# Nanobody mutations against a Paenibacillus rhodanese-related sulfurtransferase

Target sequence: MFFAYMIAAMLLVYAYRRWVPIHGLKLMKCSELTQAKKDHPNLKVLDVRDVSEYTACHLKESVNISLGRLPFVWDKELSTEDEVIIVTPNRSEGLLAARKLKKVGFKSLFYLTDDCHSCTSSR

Starting nanobody (the binder), numbered sequentially rather than by an antibody scheme: EVQLVESGGGLVQAGGSLRLFCAASGFTFRDFNVAWLRQAPGKRREWVALILTDGDTEYADSVKDRFTISRDNAKNTVSLQMNSLKPEDTAIYFCARSSDFQPPLWGQGTQVTVSS

Computed backbone of the complex, before any changes:
């Protein structure tokens, strides 16, 4: 019974981290992207999909660092002073990426909530 | 104590092969993503290969089709099979593990030298 509580608590924490946005994460739609680039001069667009998905189709001028690589290599492409828009159709991956970046000191994070279907609309 | 130890490095002729191993103590690799990175003299450390907890793999373009990362949870090790080695692959190779919000834990590294 005591161990069942511990397992249930771990499952709840796991679910919470995959579905609930972190405090301070700003949600954004594709229609707002052009204005956001004007309003945020240090803006970086981060695509957290794997390399094959990124190579096939991605937003122009975006940086690809897969979610698994992110903790190992984020500082090659990003600085904690950057404002970062996280792009992925997978919401749980997007929220996990935001948590990873906030933990290392990023202060201005955005997640695109809709799918920029992107290759015909990208620059 | 929690640590990673790389082994299997050495001197090899171009075109040859080496297999690197990363052994964990104090934790179980099953619960962590594991990466191999390398650092050549005078250069920044660069990512080489990644294996996720579910077994999915990802490779840098410079080593794709030549290197294979694999995991053995029963032995608590991760390995990097390196084939068709080139002088450009000469570097100190490090393994590292990470989870959701734990920072990477790095090994001490093992030297790989590829002679022409």
């Amino acid at each position: 019974m005591f161990f069942a509580y511990m397992i249930a608590a771990m499952l709840l924490v796991y679910a919470y981290r995959r579905w609930v946005p972190i405090h301070g994460l700003k949600l954004m739609k594709c229609s707002e992207l052009t204005q956001a680039k004007k309003d945020h001069p240090n803006l970086k667009v981060l695509d957290v999909r794997d390399v094959s998905e990124y190579t096939a189709c991605h937003l122009k001028e975006s940086v690809n660092i897969s979610l698994g690589r992110l903790p190992f290599v984020w500082d090659k492409e990003l600085s904690t002073e950057d404002e970062v828009i996280i792009v992925t159709p997978n919401r749980s991956e997007g929220l996990l990426a935001a948590r990873k970046l906030k933990k290392v000191g990023f202060k201005s994070l955005f997640y695109l909530t809709d799918d920029c279907h992107s290759c015909t609309s990208s620059r | 104590e929690v640590q990673l130890v790389e082994s299997g490095g050495g001197l090899v002729q171009a075109g040859g092969s080496l297999r690197l191993f990363c052994a964990a103590s104090g934790f179980t690799f099953r619960d962590f993503n594991v990466a191999w990175l390398r650092q050549a003299p005078g250069k920044r450390r660069e990512w080489v290969a990644l294996i996720l907890t579910d077994g999915d793999t990802e490779y840098a373009d410079s080593v794709k089709d030549r290197f294979t990362i694999s995991r053995d949870n029963a032995k608590n090790t991760v390995s990097l099979q390196m084939n068709s080695l080139k002088p450009e692959d000469t570097a100190i190779y490090f393994c590292a593990r990470s989870s959701d919000f734990q920072p990477p834990l790095w090994g001490q590294g093992t030297q790989v030298t590829v002679s022409s």

All structures and binding changes described here are computational predictions, not experimental observations.

## Step 1: A35→W and F101→E

Predicted affinity is much lower than for the starting design, which serves as the reference. There, A35 in the binder's CDR1 rests against target F72, while F101 in CDR3 lies against target R17 and makes a backbone hydrogen bond with K103. The variant cannot be placed reliably on the target. Tryptophan may be too large for the space beside F72, and glutamate gives up an aromatic surface, but the two effects cannot be separated.

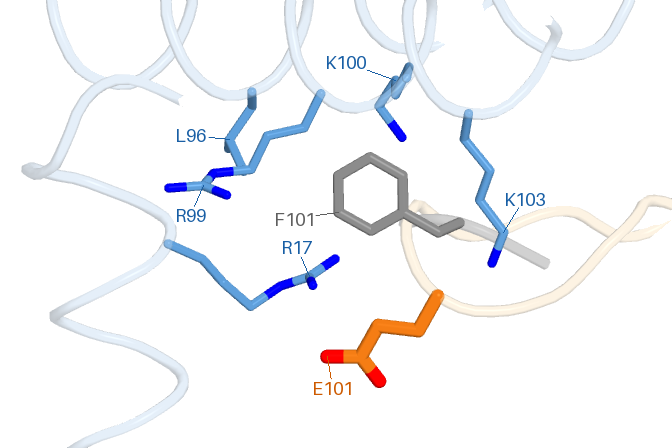
Binder F101→E near target R17, K100 and K103, with the variant overlaid on the earlier pose (old side chain gray, new one orange, target residues blue). Dashes in these pictures mark polar contacts in a single prediction; some don't hold up in repeat predictions, and the text doesn't count them.

## Step 2: L50→G and P104→Q

The modelled interaction gets far weaker. In the reference, L50 in the binder's CDR2 covers target G68, R69 and F72, and CDR3 P104 sits against target P71 and F72. No dependable binding mode emerges for the variant. Removing one side chain and making the other polar plausibly strips nonpolar cover from around F72.

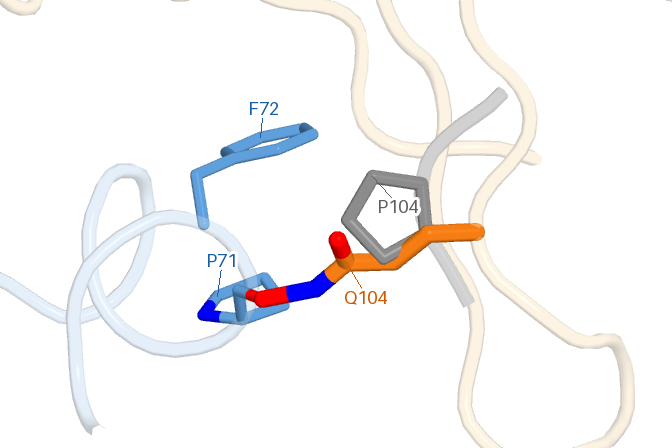
Binder P104→Q beside target P71 and F72.

## Step 3: L50→Y, R97→Y and D100→E

This combination is predicted to be strongly deleterious, and its position on the target is uncertain. Tyrosine may crowd the space that binder L50 fills over target G68, R69 and F72. The two CDR3 residues have little direct contact to lose: R97 only grazes target F72, and D100 brushes target R17 and K100. Any harm from changing them could come through the shape of the loop.

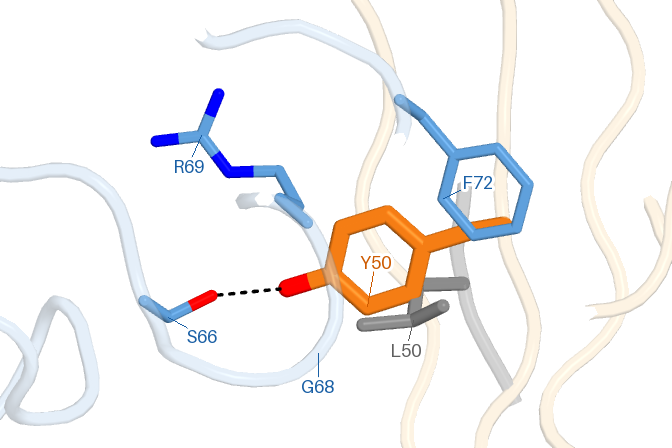
Binder L50→Y with target S66, G68, R69 and F72.

## Step 4: E58→D, S98→G and P104→E

The variant scores far below the reference, with no trustworthy pose. E58 in the binder's CDR2 normally hydrogen-bonds to target S66 and lies along R69, forming a salt bridge with it. Aspartate keeps the charge but may be too short to reach both partners. Binder S98 and P104 both meet target P71 and F72, so the other mutations remove a side chain from this nonpolar patch and put a charge next to it.

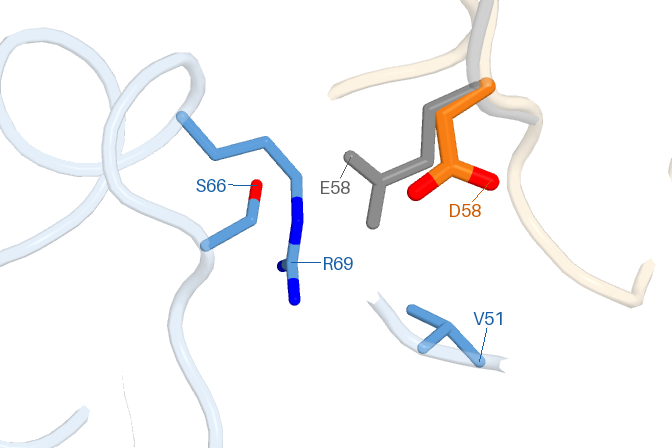
Binder E58→D near target V51, S66 and R69, with the variant overlaid on the earlier pose.

## Step 5: A35→L and F101→D

Predicted affinity is again much lower, and the model finds no convincing placement. As in step 1, a larger residue replaces the binder alanine facing target F72, and an acid replaces the phenylalanine near target R17 and K103. Those basic neighbours might seem to invite a negative charge, but neither acid rescues a variant that also enlarges position 35.

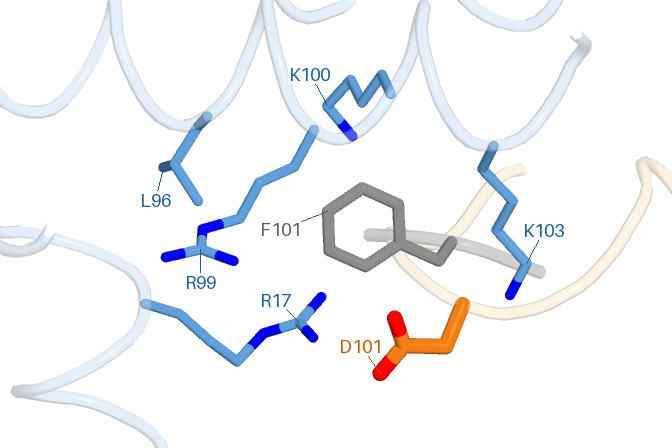
Binder F101→D near target R17, K100 and K103, with the variant superimposed on the earlier pose.

## Step 6: A35→T, D100→R and F101→I

The modelled interaction weakens sharply and the pose is unresolved. Threonine adds a polar branch where binder A35 meets target F72, arginine brings positive charge near target R17 and K100, and isoleucine removes the ring that lay against R17. All three substitutions of A35 accompany large losses, which suggests a tight space, although position 101 changes each time too.

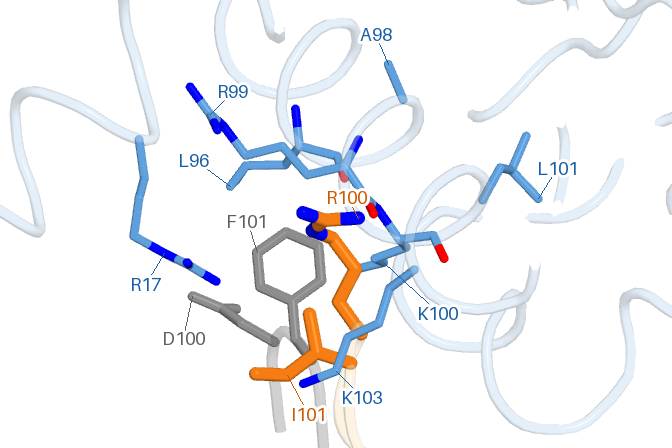
Binder D100→R and F101→I near target R17, K100 and K103, with the variant overlaid on the earlier pose.

## Step 7: N33→D and Q102→E

The pair is predicted to be neutral, so the reference is unchanged. Binder position 33 in CDR1 skims target G68 and F72 both before and after, and position 102 in CDR3 keeps its faint contact with target K103. These residues seem too peripheral for the new negative charges to matter.

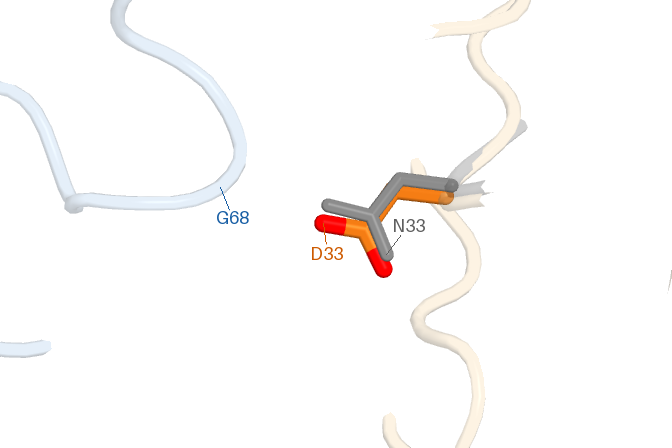
Binder N33→D beside target G68.

## Step 8: E58→D, R97→W and S99→W

This variant scores far below the reference and cannot be positioned with confidence. Shortening binder E58 again puts its bonds to target S66 and R69 at risk. Binder R97 and S99 lie only at the fringes of target F72 and K100, respectively, and two bulky tryptophans could distort CDR3 instead of adding useful contact.

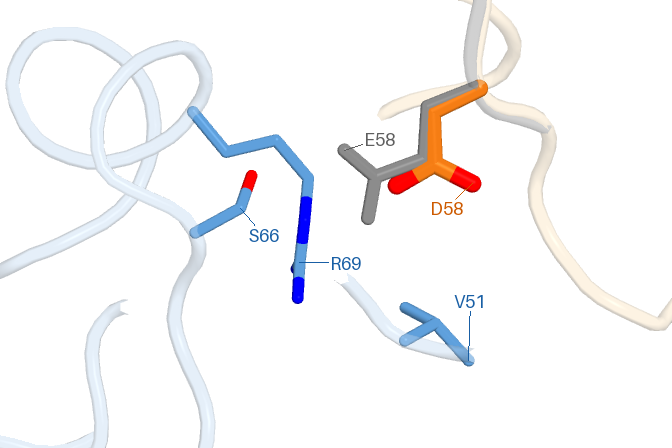
Binder E58→D with target V51, S66 and R69, the variant superimposed on the earlier pose.

## Step 9: D56→R and S99→N

Predicted affinity is higher, and this design becomes the reference, with both mutations carried forward. D56 in the binder's CDR2 has no persistent partner, whereas R56 comes just within reach of target D50. N99 touches target K100 as lightly as serine does. Replacing a negative charge with a positive one near a target acid is a plausible benefit, but such faint contacts do not establish the cause.

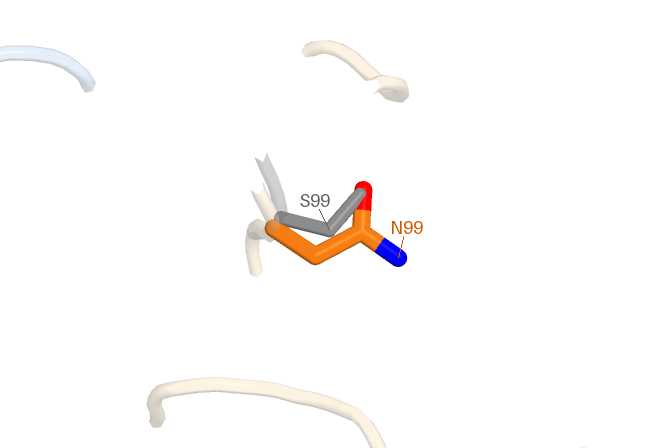
Binder S99→N, with no target residue close enough to be drawn.

## Step 10: R97→K and S98→G

The modelled interaction becomes far weaker, with no reliable binding mode. Glycine removes the binder serine that meets target P71 and F72, and may loosen CDR3. Lysine preserves the charge of binder R97, which hardly reaches F72, but not its capacity for multiple hydrogen bonds. All three variants lacking R97 fare badly, so it may support the loop, though it is never mutated alone.

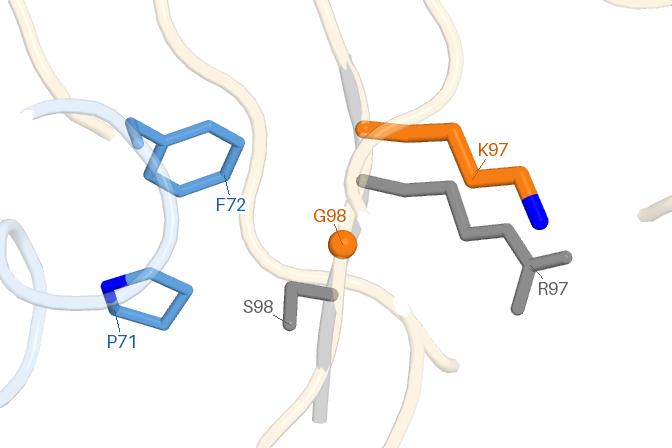
Binder R97→K and S98→G near target P71 and F72.

## Step 11: F101→L and Q102→S

The variant scores level with the reference and is not kept. Binder F101's backbone hydrogen bond to target K103 gives way to a glancing contact from leucine, and position 102 stays clear of the target with either residue. In this setting, neither the aromatic ring nor that bond appears essential.

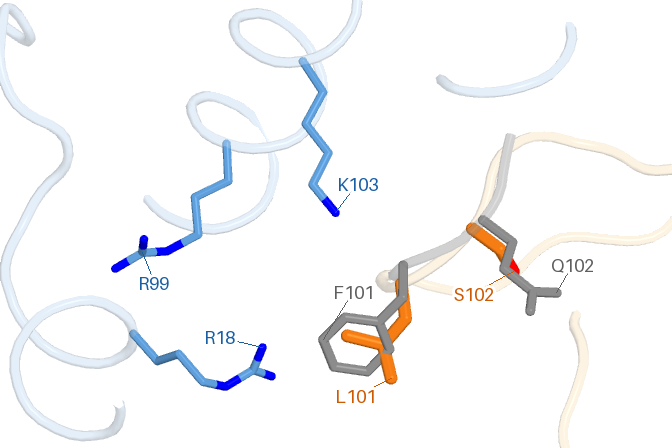
Binder F101→L and Q102→S near target R18, R99 and K103.

## Step 12: R56→K, N99→H and Q102→F

Predicted affinity is lower. Binder K56 forms a salt bridge with target D50, which arginine only approaches. However, H99 loses the light contact with target K100, F102 finds no partner, and binder F101 loses its backbone hydrogen bond to target K103. The changes in CDR3 may outweigh the new ion pair.

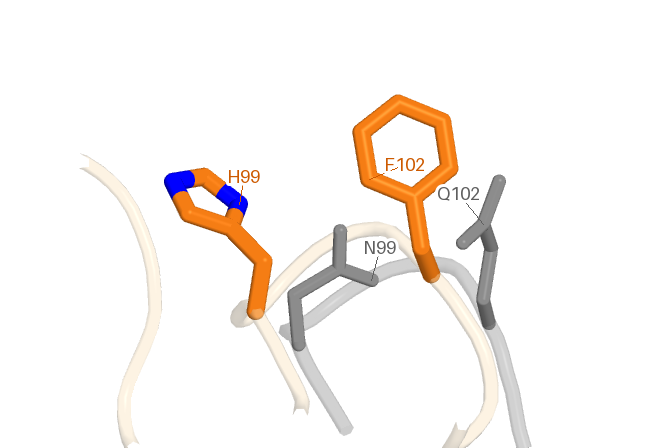
Binder N99→H and Q102→F, with no target residue near enough to be shown.

## Step 13: S98→I and Q102→N

These mutations are predicted to be strongly deleterious, leaving the pose undetermined. Binder Q102 has no lasting target contact and is replaced without cost in steps 7 and 11, so suspicion falls on position 98. Serine fits against target P71 and F72, where branched isoleucine may be too bulky despite its nonpolar character.

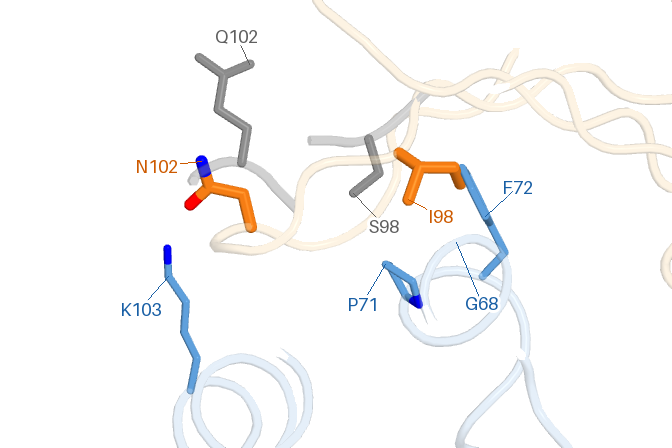
Binder S98→I and Q102→N with target G68, P71, F72 and K103, the variant overlaid on the earlier pose.

## Step 14: L50→P, F101→L and P104→V

The modelled interaction gets much stronger, and all three mutations pass into the new reference. Binder P50 keeps leucine's contacts with target G68 and R69, and binder V104 keeps proline's with target P71 and F72. The striking change is at binder 101. In place of the backbone bond to target K103, leucine nestles among target L70, P71, W74, K100, L101 and V104 and makes a backbone hydrogen bond with W74. This largely hydrophobic pocket suits an aliphatic side chain.

Elsewhere, binder framework R45 gains a backbone hydrogen bond with target K76, binder L52 meets target G68, and binder R56 forms a salt bridge with target E93. F101→L brings no such gain in step 11, so the mutations probably cooperate. Removing the proline at binder 104 might let CDR3 reach the pocket, but no variant isolates that effect.

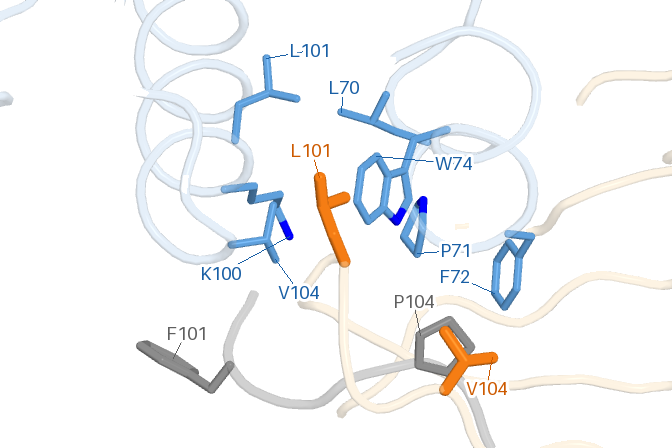
Binder F101→L and P104→V among target L70, P71, F72, W74, K100, L101 and V104, with the old binder overlaid on the new pose.

## Step 15: D54→S and S98→G

Predicted affinity is essentially unchanged, and the reference stands. Binder position 54 in CDR2 remains off the target. G98 keeps only marginal contact with target P71 and F72, while binder R56 gains a salt bridge with target D50, which may compensate. S98→G is therefore tolerable here, so it may not be what drives the losses in steps 4 and 10, although the surrounding design differs.

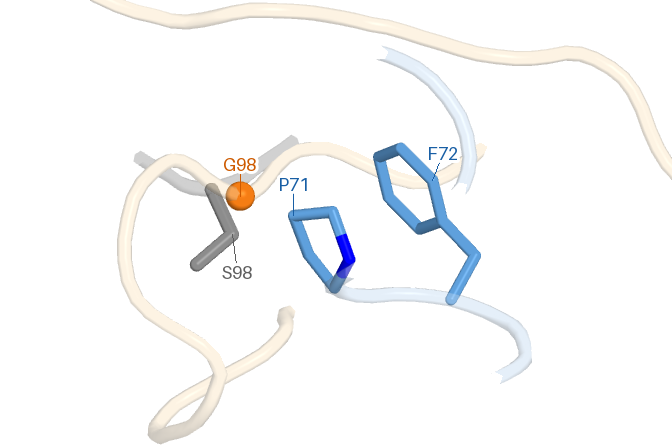
Binder S98→G beside target P71 and F72.

## Step 16: P50→L, R56→D and P103→E

The variant scores below the reference. Binder L50 contacts target G68 and R69 just as proline does, and CDR3 position 103 stays away from the target. Binder D56, however, loses the salt bridge with target E93. Three close contacts also go: binder L37 with target F72, binder L52 with target G68, and binder E58 with target R69. The charge reversal is a likely contributor, consistent with step 9, but the other mutations may share in the loosening.

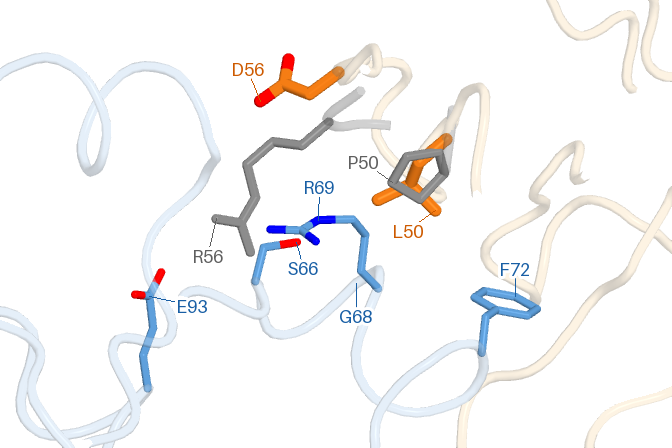
Binder P50→L and R56→D with target S66, G68, R69, F72 and E93.

## The final design

The best design overall comes from step 14 and carries L50→P, D56→R, S99→N, F101→L and P104→V. Its predicted affinity is much higher than that of the starting nanobody, and the interface is modelled with moderate confidence.

Final sequence: EVQLVESGGGLVQAGGSLRLFCAASGFTFRDFNVAWLRQAPGKRREWVAPILTDGRTEYADSVKDRFTISRDNAKNTVSLQMNSLKPEDTAIYFCARSNDLQPVLWGQGTQVTVSS

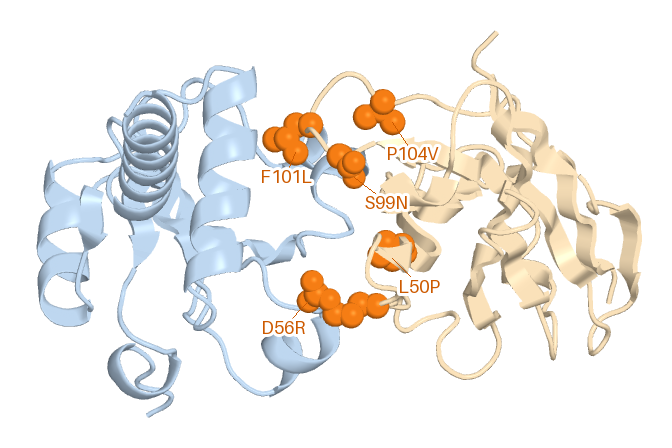
The whole final complex, with the target pale blue, the binder pale orange and the side chains that differ from the start as orange spheres.

## What this target wants from a binder

The predictions favor a close, mostly nonpolar fit around target F72, supplied by binder A35, L37, A96, S98, V104 and W106. Small residues appear to suit positions 35 and 98. Next to this patch, leucine at binder 101 fills the pocket lined by target L70, P71, W74, K100, L101 and V104, an arrangement seen once P50 and V104 are also present in the binder.

Along target G68 and R69, binder W47, P50 and L52 provide hydrophobic cover. The favored polar partners are a full-length glutamate at binder 58 for target S66 and R69, and arginine at binder 56 within reach of target E93 or D50. In the final model, binder D100 also pairs with target K103, and binder R45 and N99 make backbone hydrogen bonds with target K76 and K100, respectively. Binder positions 33, 54 and 102 look more permissive.

The predictions argue against added bulk at binder 35 or 98, glycine or tyrosine at 50, polar or charged residues at 104, acids at 56 or 101, shortening E58 and replacing R97. Each of these cautions is inferred from mutations made in combination.